User: A glutamine flanked by two glycines lies on a strand in the site on my target, a DUF1508 domain-containing protein from Sporocytophaga.

The target sequence is MEFIPKFQITFNNQFNYRLKSTTGKVILSGQGYISQEACRKGIEQVKASAPYDSRYERKNSLNNNQYYFILRSANGDSLGRSEMYYSHEAREEAIDEVSRTAPFSMVEQYADFIF

The starting minibinder is MSEEEREEEERRYEEALALFKEIMVERARENGFEESEIPKAWELLRSLFETGYEVYGSSILSPEGVQEFADFLSGMKYFFRGLREAVR

How do they meet?

Expert: That glutamine is target Q31. Binder helix 2 lies against it and reaches target N12, N13 and R18, while helix 3 covers target I70 and S78 through R81. All structures and outcomes here are computed by comparing predicted interfaces, not measured. Each round mutates the parent sequence, meaning the best design so far.

User: What does M76D do, in the loop after helix 3?

Expert: Predicted binding is reduced. Methionine rests against target Q31, Y33 and S78, whereas the aspartate variant cannot be placed reliably. A short, charged side chain probably suits this patch poorly, so M76 stays.

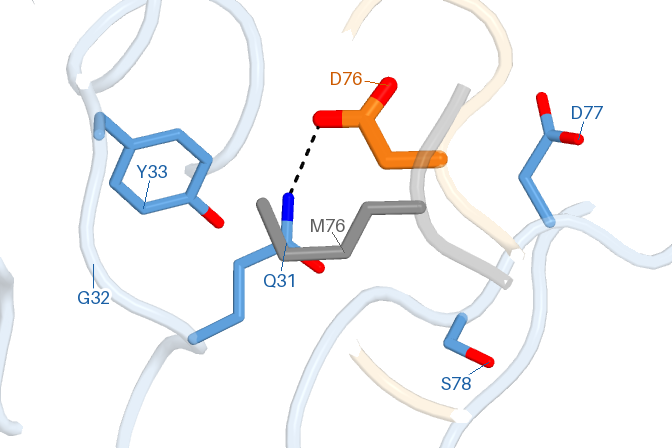
M76D near target Q31, Y33 and S78, with the old side chain gray, the new one orange and target residues blue. The close-ups each come from a single predicted structure, whose polar contacts are dashed; the text follows the consensus of the predictions, so the two can differ.

User: And F69Y, in helix 3?

Expert: Predicted affinity rises, and Y69 enters the parent sequence. Both rings only graze target Q31 and R81, so the contacts do not explain the gain.

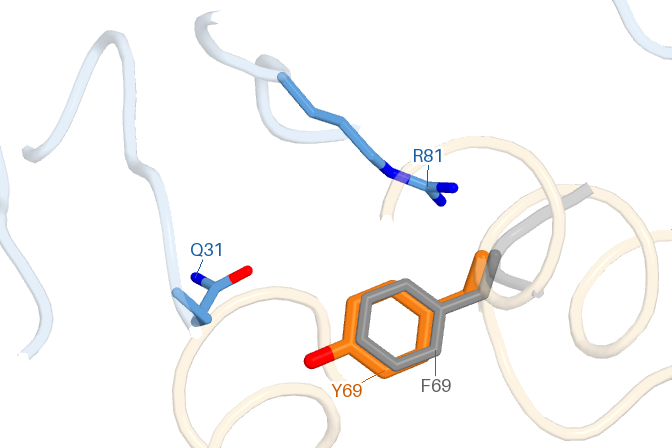
F69Y beside target Q31 and R81.

User: What about Y56R, in helix 2?

Expert: Computed binding goes down sharply. Tyrosine hydrogen-bonds to target S29 and Q31 and leans on R81 and S82. Arginine yields no dependable arrangement, perhaps because target R81 repels it.

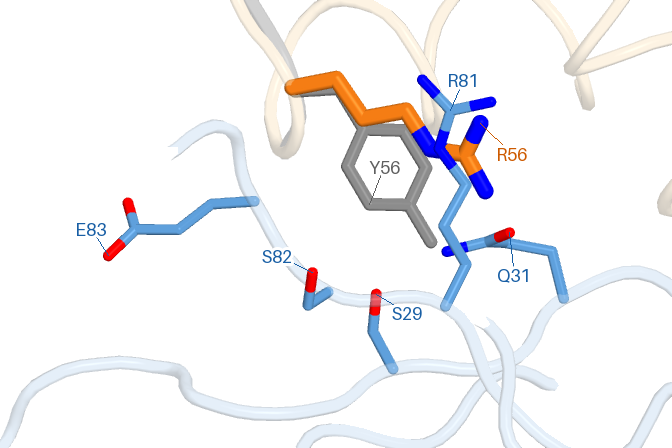
Y56R laid onto the earlier design's pose, near target S29, Q31 and R81.

User: How does L73D fare in helix 3?

Expert: It is expected to hurt badly. Leucine only brushes target Q31, yet with aspartate the complex becomes uncertain. The leucine may support the binder's own packing, which a charge would disturb.

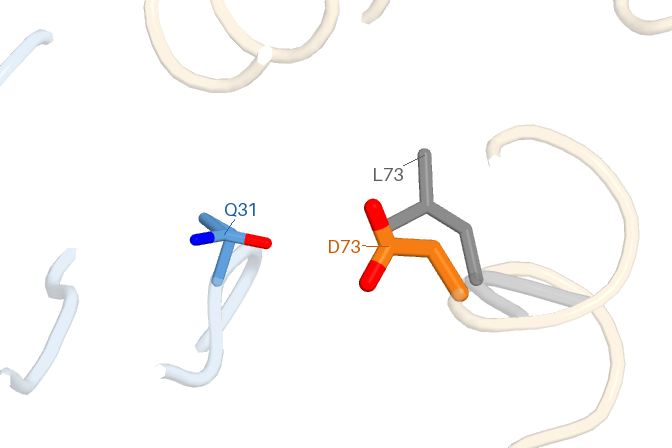
L73D laid onto the earlier design's pose, beside target Q31.

User: What happens with L44I, in helix 2?

Expert: Predicted binding is greatly improved, and I44 is carried forward. Leucine scarcely reaches target N13 and Q14, while isoleucine settles against Q14. Binder S47 also gains packing and a backbone hydrogen bond with target N12, and binder T51 meets target N16. Branching nearer the backbone may seat the helix better.

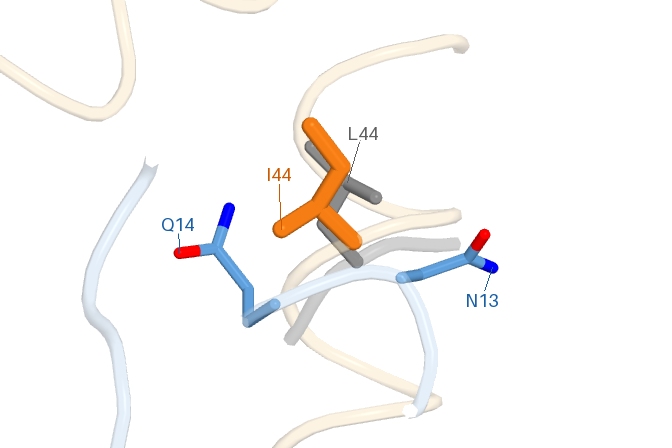
L44I with target N13 and Q14.

User: And G52A, in the same helix?

Expert: Predicted affinity falls steeply. Glycine has no lasting target contact, and the alanine variant finds no reliable placement. Possibly there is no room for even a methyl group.

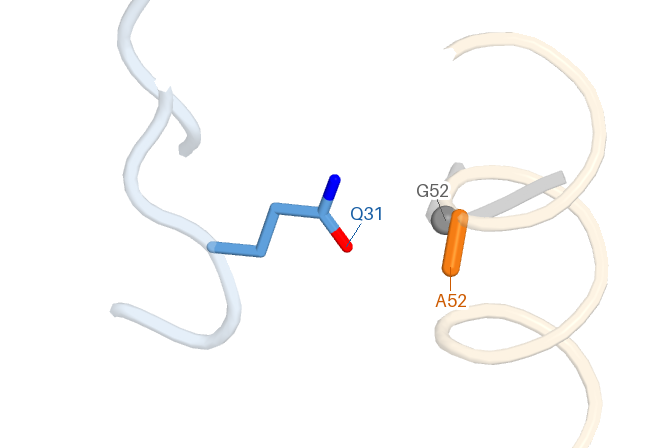
G52A near target Q31.

User: What does Y56Q do?

Expert: Predicted binding is essentially unchanged, so Y56 stays. Glutamine gives up tyrosine's contacts with target S29 and Q31, but hydrogen-bonds to R81 and the S82 backbone and touches M84. Among other shifts, binder E50 and T51 lose hydrogen bonds to target N12. The gains and losses seem to cancel.

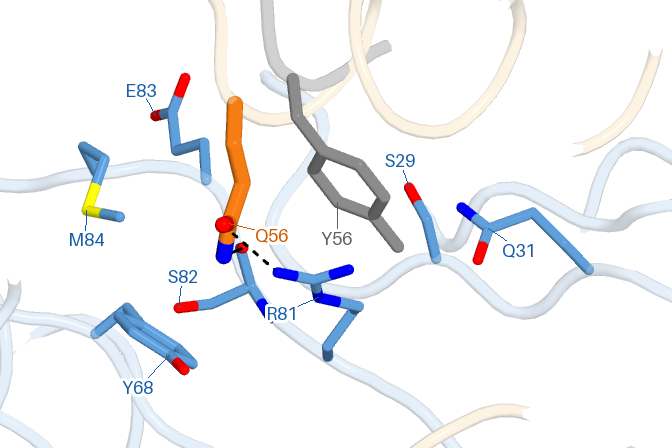
Y56Q among target S29, Q31, R81, S82 and M84.

User: How about Y69L?

Expert: This is expected to be a much weaker binder. In the current parent sequence, Y69 hydrogen-bonds to target Q31, which leucine merely skims. Binder Y56 loses its hold on Q31 too, and new contacts, including a salt bridge from binder E68 to target K59, apparently cannot compensate.

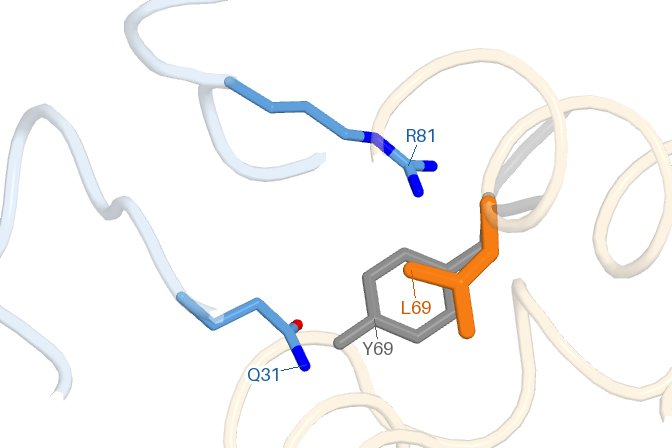
Y69L beside target Q31 and R81.

User: And going back with Y69F?

Expert: Computed binding goes down a long way, with no trustworthy pose. Phenylalanine lacks only the hydroxyl that bonds to target Q31, suggesting that this group matters. The loss exceeds the earlier gain, perhaps because the bond appears only once I44 is present.

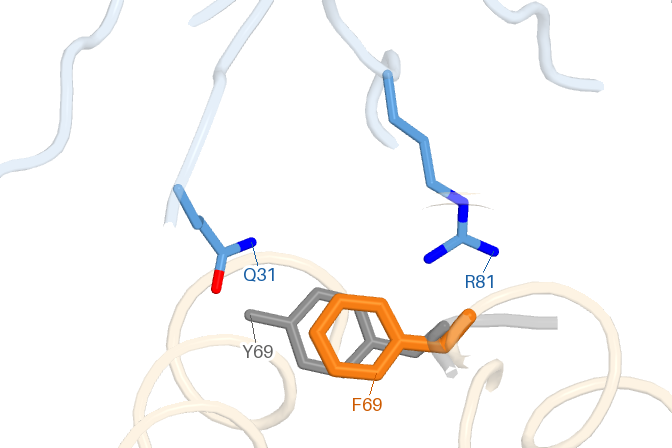
Y69F beside target Q31 and R81.

User: What comes of Y56W?

Expert: Predicted binding is strongly reduced. Tryptophan lies against target Q31, R81 and E83 and bonds to the S82 backbone, but tyrosine's hydrogen bond to Q31 is gone. Binder E54 and V55 also lose their respective salt bridge and packing with target R18, so the larger ring may displace the helix.

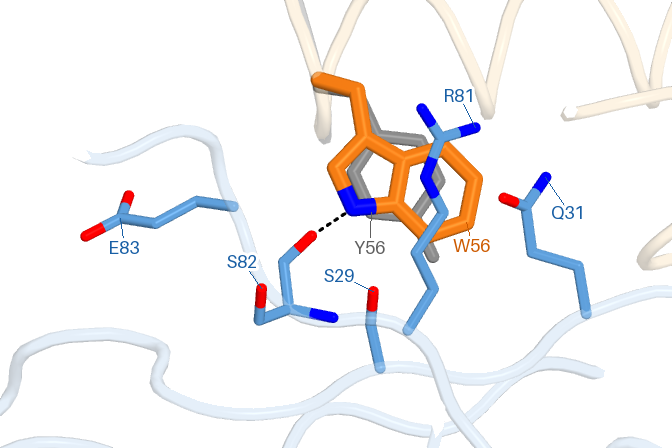
Y56W among target Q31, R81, S82 and E83.

User: What about L48I, in helix 2?

Expert: Predicted affinity rises substantially, and I48 joins the parent sequence. Isoleucine keeps leucine's contacts with target Q14 and G32 but no longer presses on Q31, while binder S59 gains a hydrogen bond to target R81. Its shape may fit better over the flat surface at the glycine.

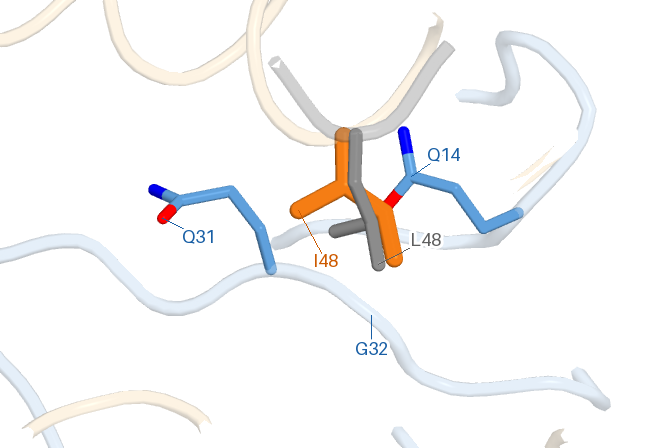
L48I with target Q14, Q31 and G32.

User: And E50N, in that helix?

Expert: Computed binding holds about level, and the mutation is not kept. Glutamate hardly reaches target N12 and asparagine makes no persistent contact, so little seems to be at stake.

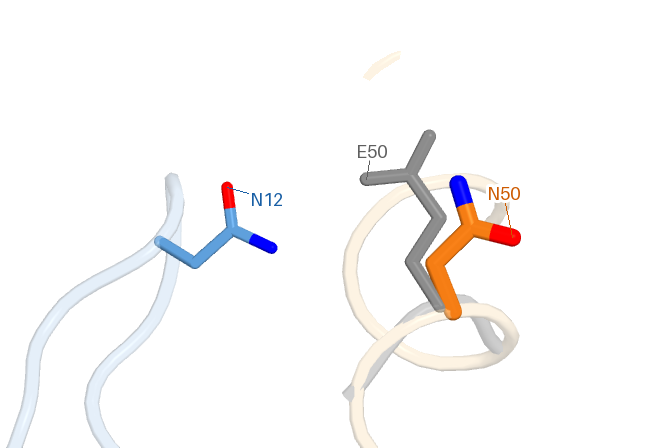
E50N near target N12.

User: How does F72D fare in helix 3?

Expert: It is expected to hurt severely. Phenylalanine spreads over target I70, S78, L79, G80 and R81, with a backbone hydrogen bond to S78. Aspartate retains only packing against S78, and its new salt bridge to target R72 seems a poor substitute for the ring's coverage.

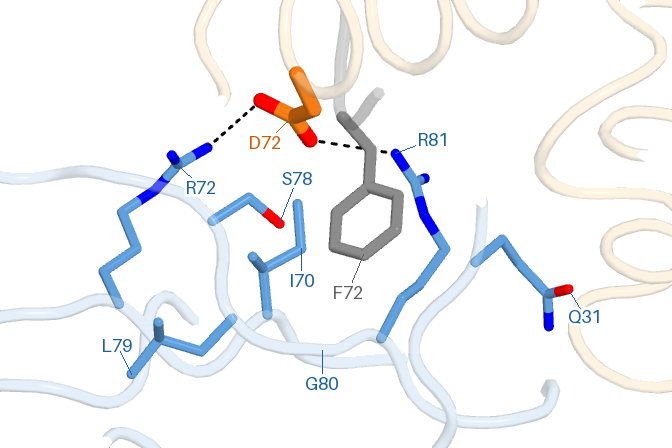
F72D among target I70, R72 and S78 through R81.

User: What does T51A do, in helix 2?

Expert: Predicted affinity stays about the same, and T51 remains. Threonine hydrogen-bonds to target N12 and Q14 and sits against N16 and Q31, while alanine makes only glancing contacts. Those bonds may be worth little more than the bonds to water they replace.

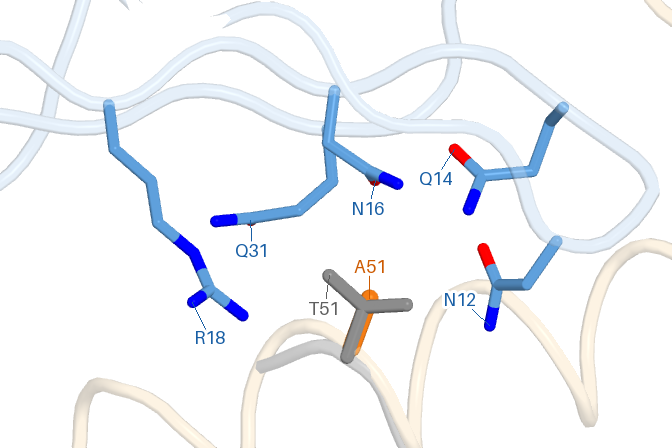
T51A with target N12, Q14, N16 and Q31.

User: And I60L, in the loop between helices 2 and 3?

Expert: Predicted binding is practically unchanged, so I60 stays. Either side chain just skims target R81. Binder S59 loses its hydrogen bond to that arginine, which suggests the bond alone does not explain the gain from L48I.

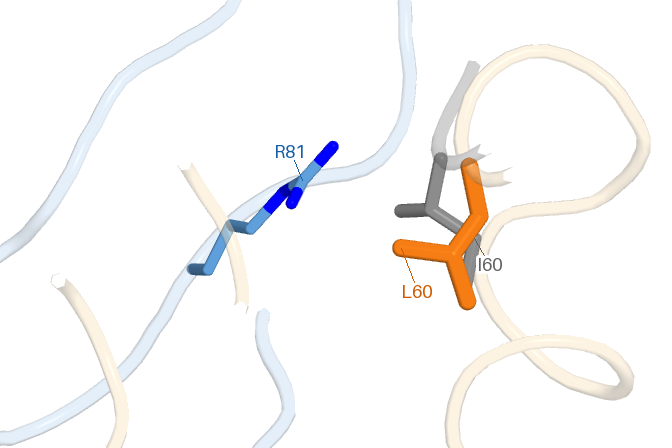
I60L near target R81.

User: What happens with F72L?

Expert: Computed binding goes down. Leucine preserves the contacts with target I70, S78 and R81, including the backbone hydrogen bond, but misses L79 and G80. It probably covers this shallow patch less fully than a flat ring.

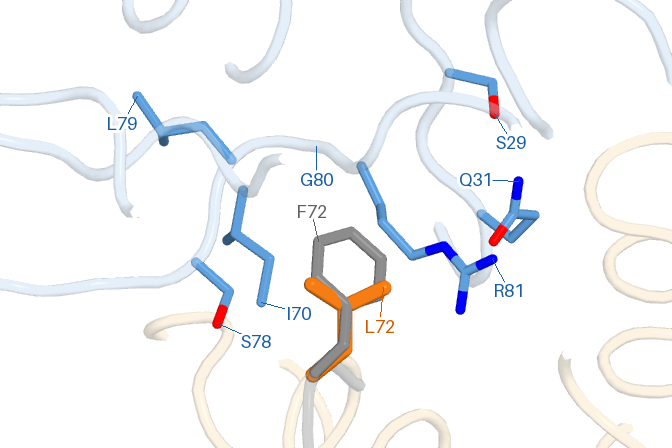
F72L with target I70 and S78 through R81.

User: And F72N?

Expert: Predicted affinity falls sharply. Asparagine hydrogen-bonds to target S78 but loses all the ring's packing. Together with aspartate and leucine, this points to a need for broad nonpolar contact.

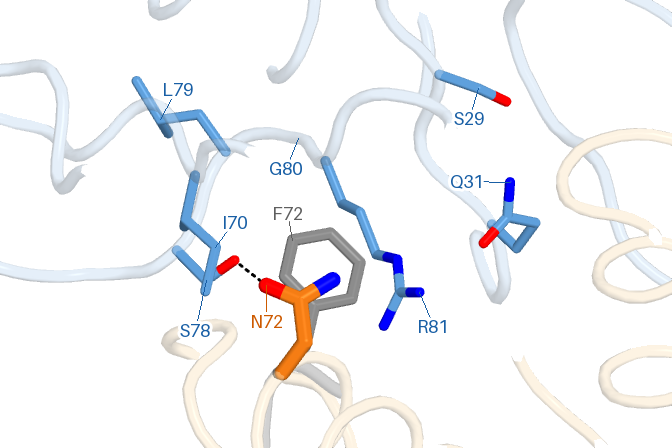
F72N with target I70 and S78 through R81.

User: Which design is best overall, and what does this target want?

Expert: The best carries F69Y, L44I and L48I, and is expected to be a much stronger binder than the start.

Its sequence is MSEEEREEEERRYEEALALFKEIMVERARENGFEESEIPKAWEILRSIFETGYEVYGSSILSPEGVQEYADFLSGMKYFFRGLREAVR

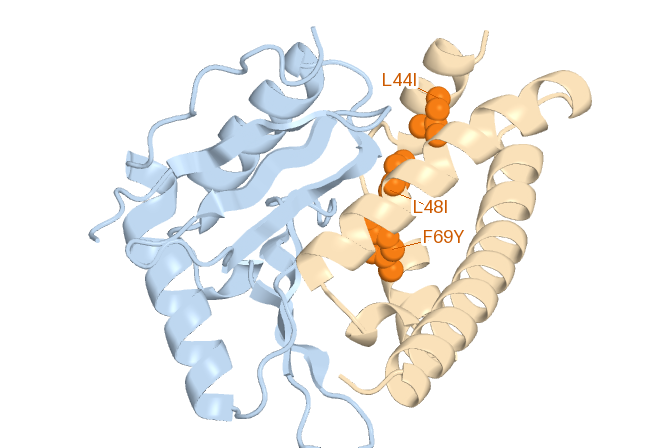
The final complex, with the target pale blue, the binder pale orange and side chains that differ from the start as orange spheres.

The predictions favor isoleucine at binder positions 44 and 48, against target Q14 and, for 48, G32. They favor tyrosine at binder 69, offering its hydroxyl to target Q31, and phenylalanine at binder 72, covering target I70 and S78 through R81. Binder 56 accepts tyrosine or glutamine, both neutral hydrogen-bonding residues, while methionine at 76 suits target Y33 and S78. Binder positions 50, 51 and 60 each tolerate the one replacement tried.

On the binder, the predictions argue against aspartate at 73 or 76, smaller or polar side chains at 72, arginine or tryptophan at 56, losing the hydroxyl at 69, and enlarging G52 even to alanine.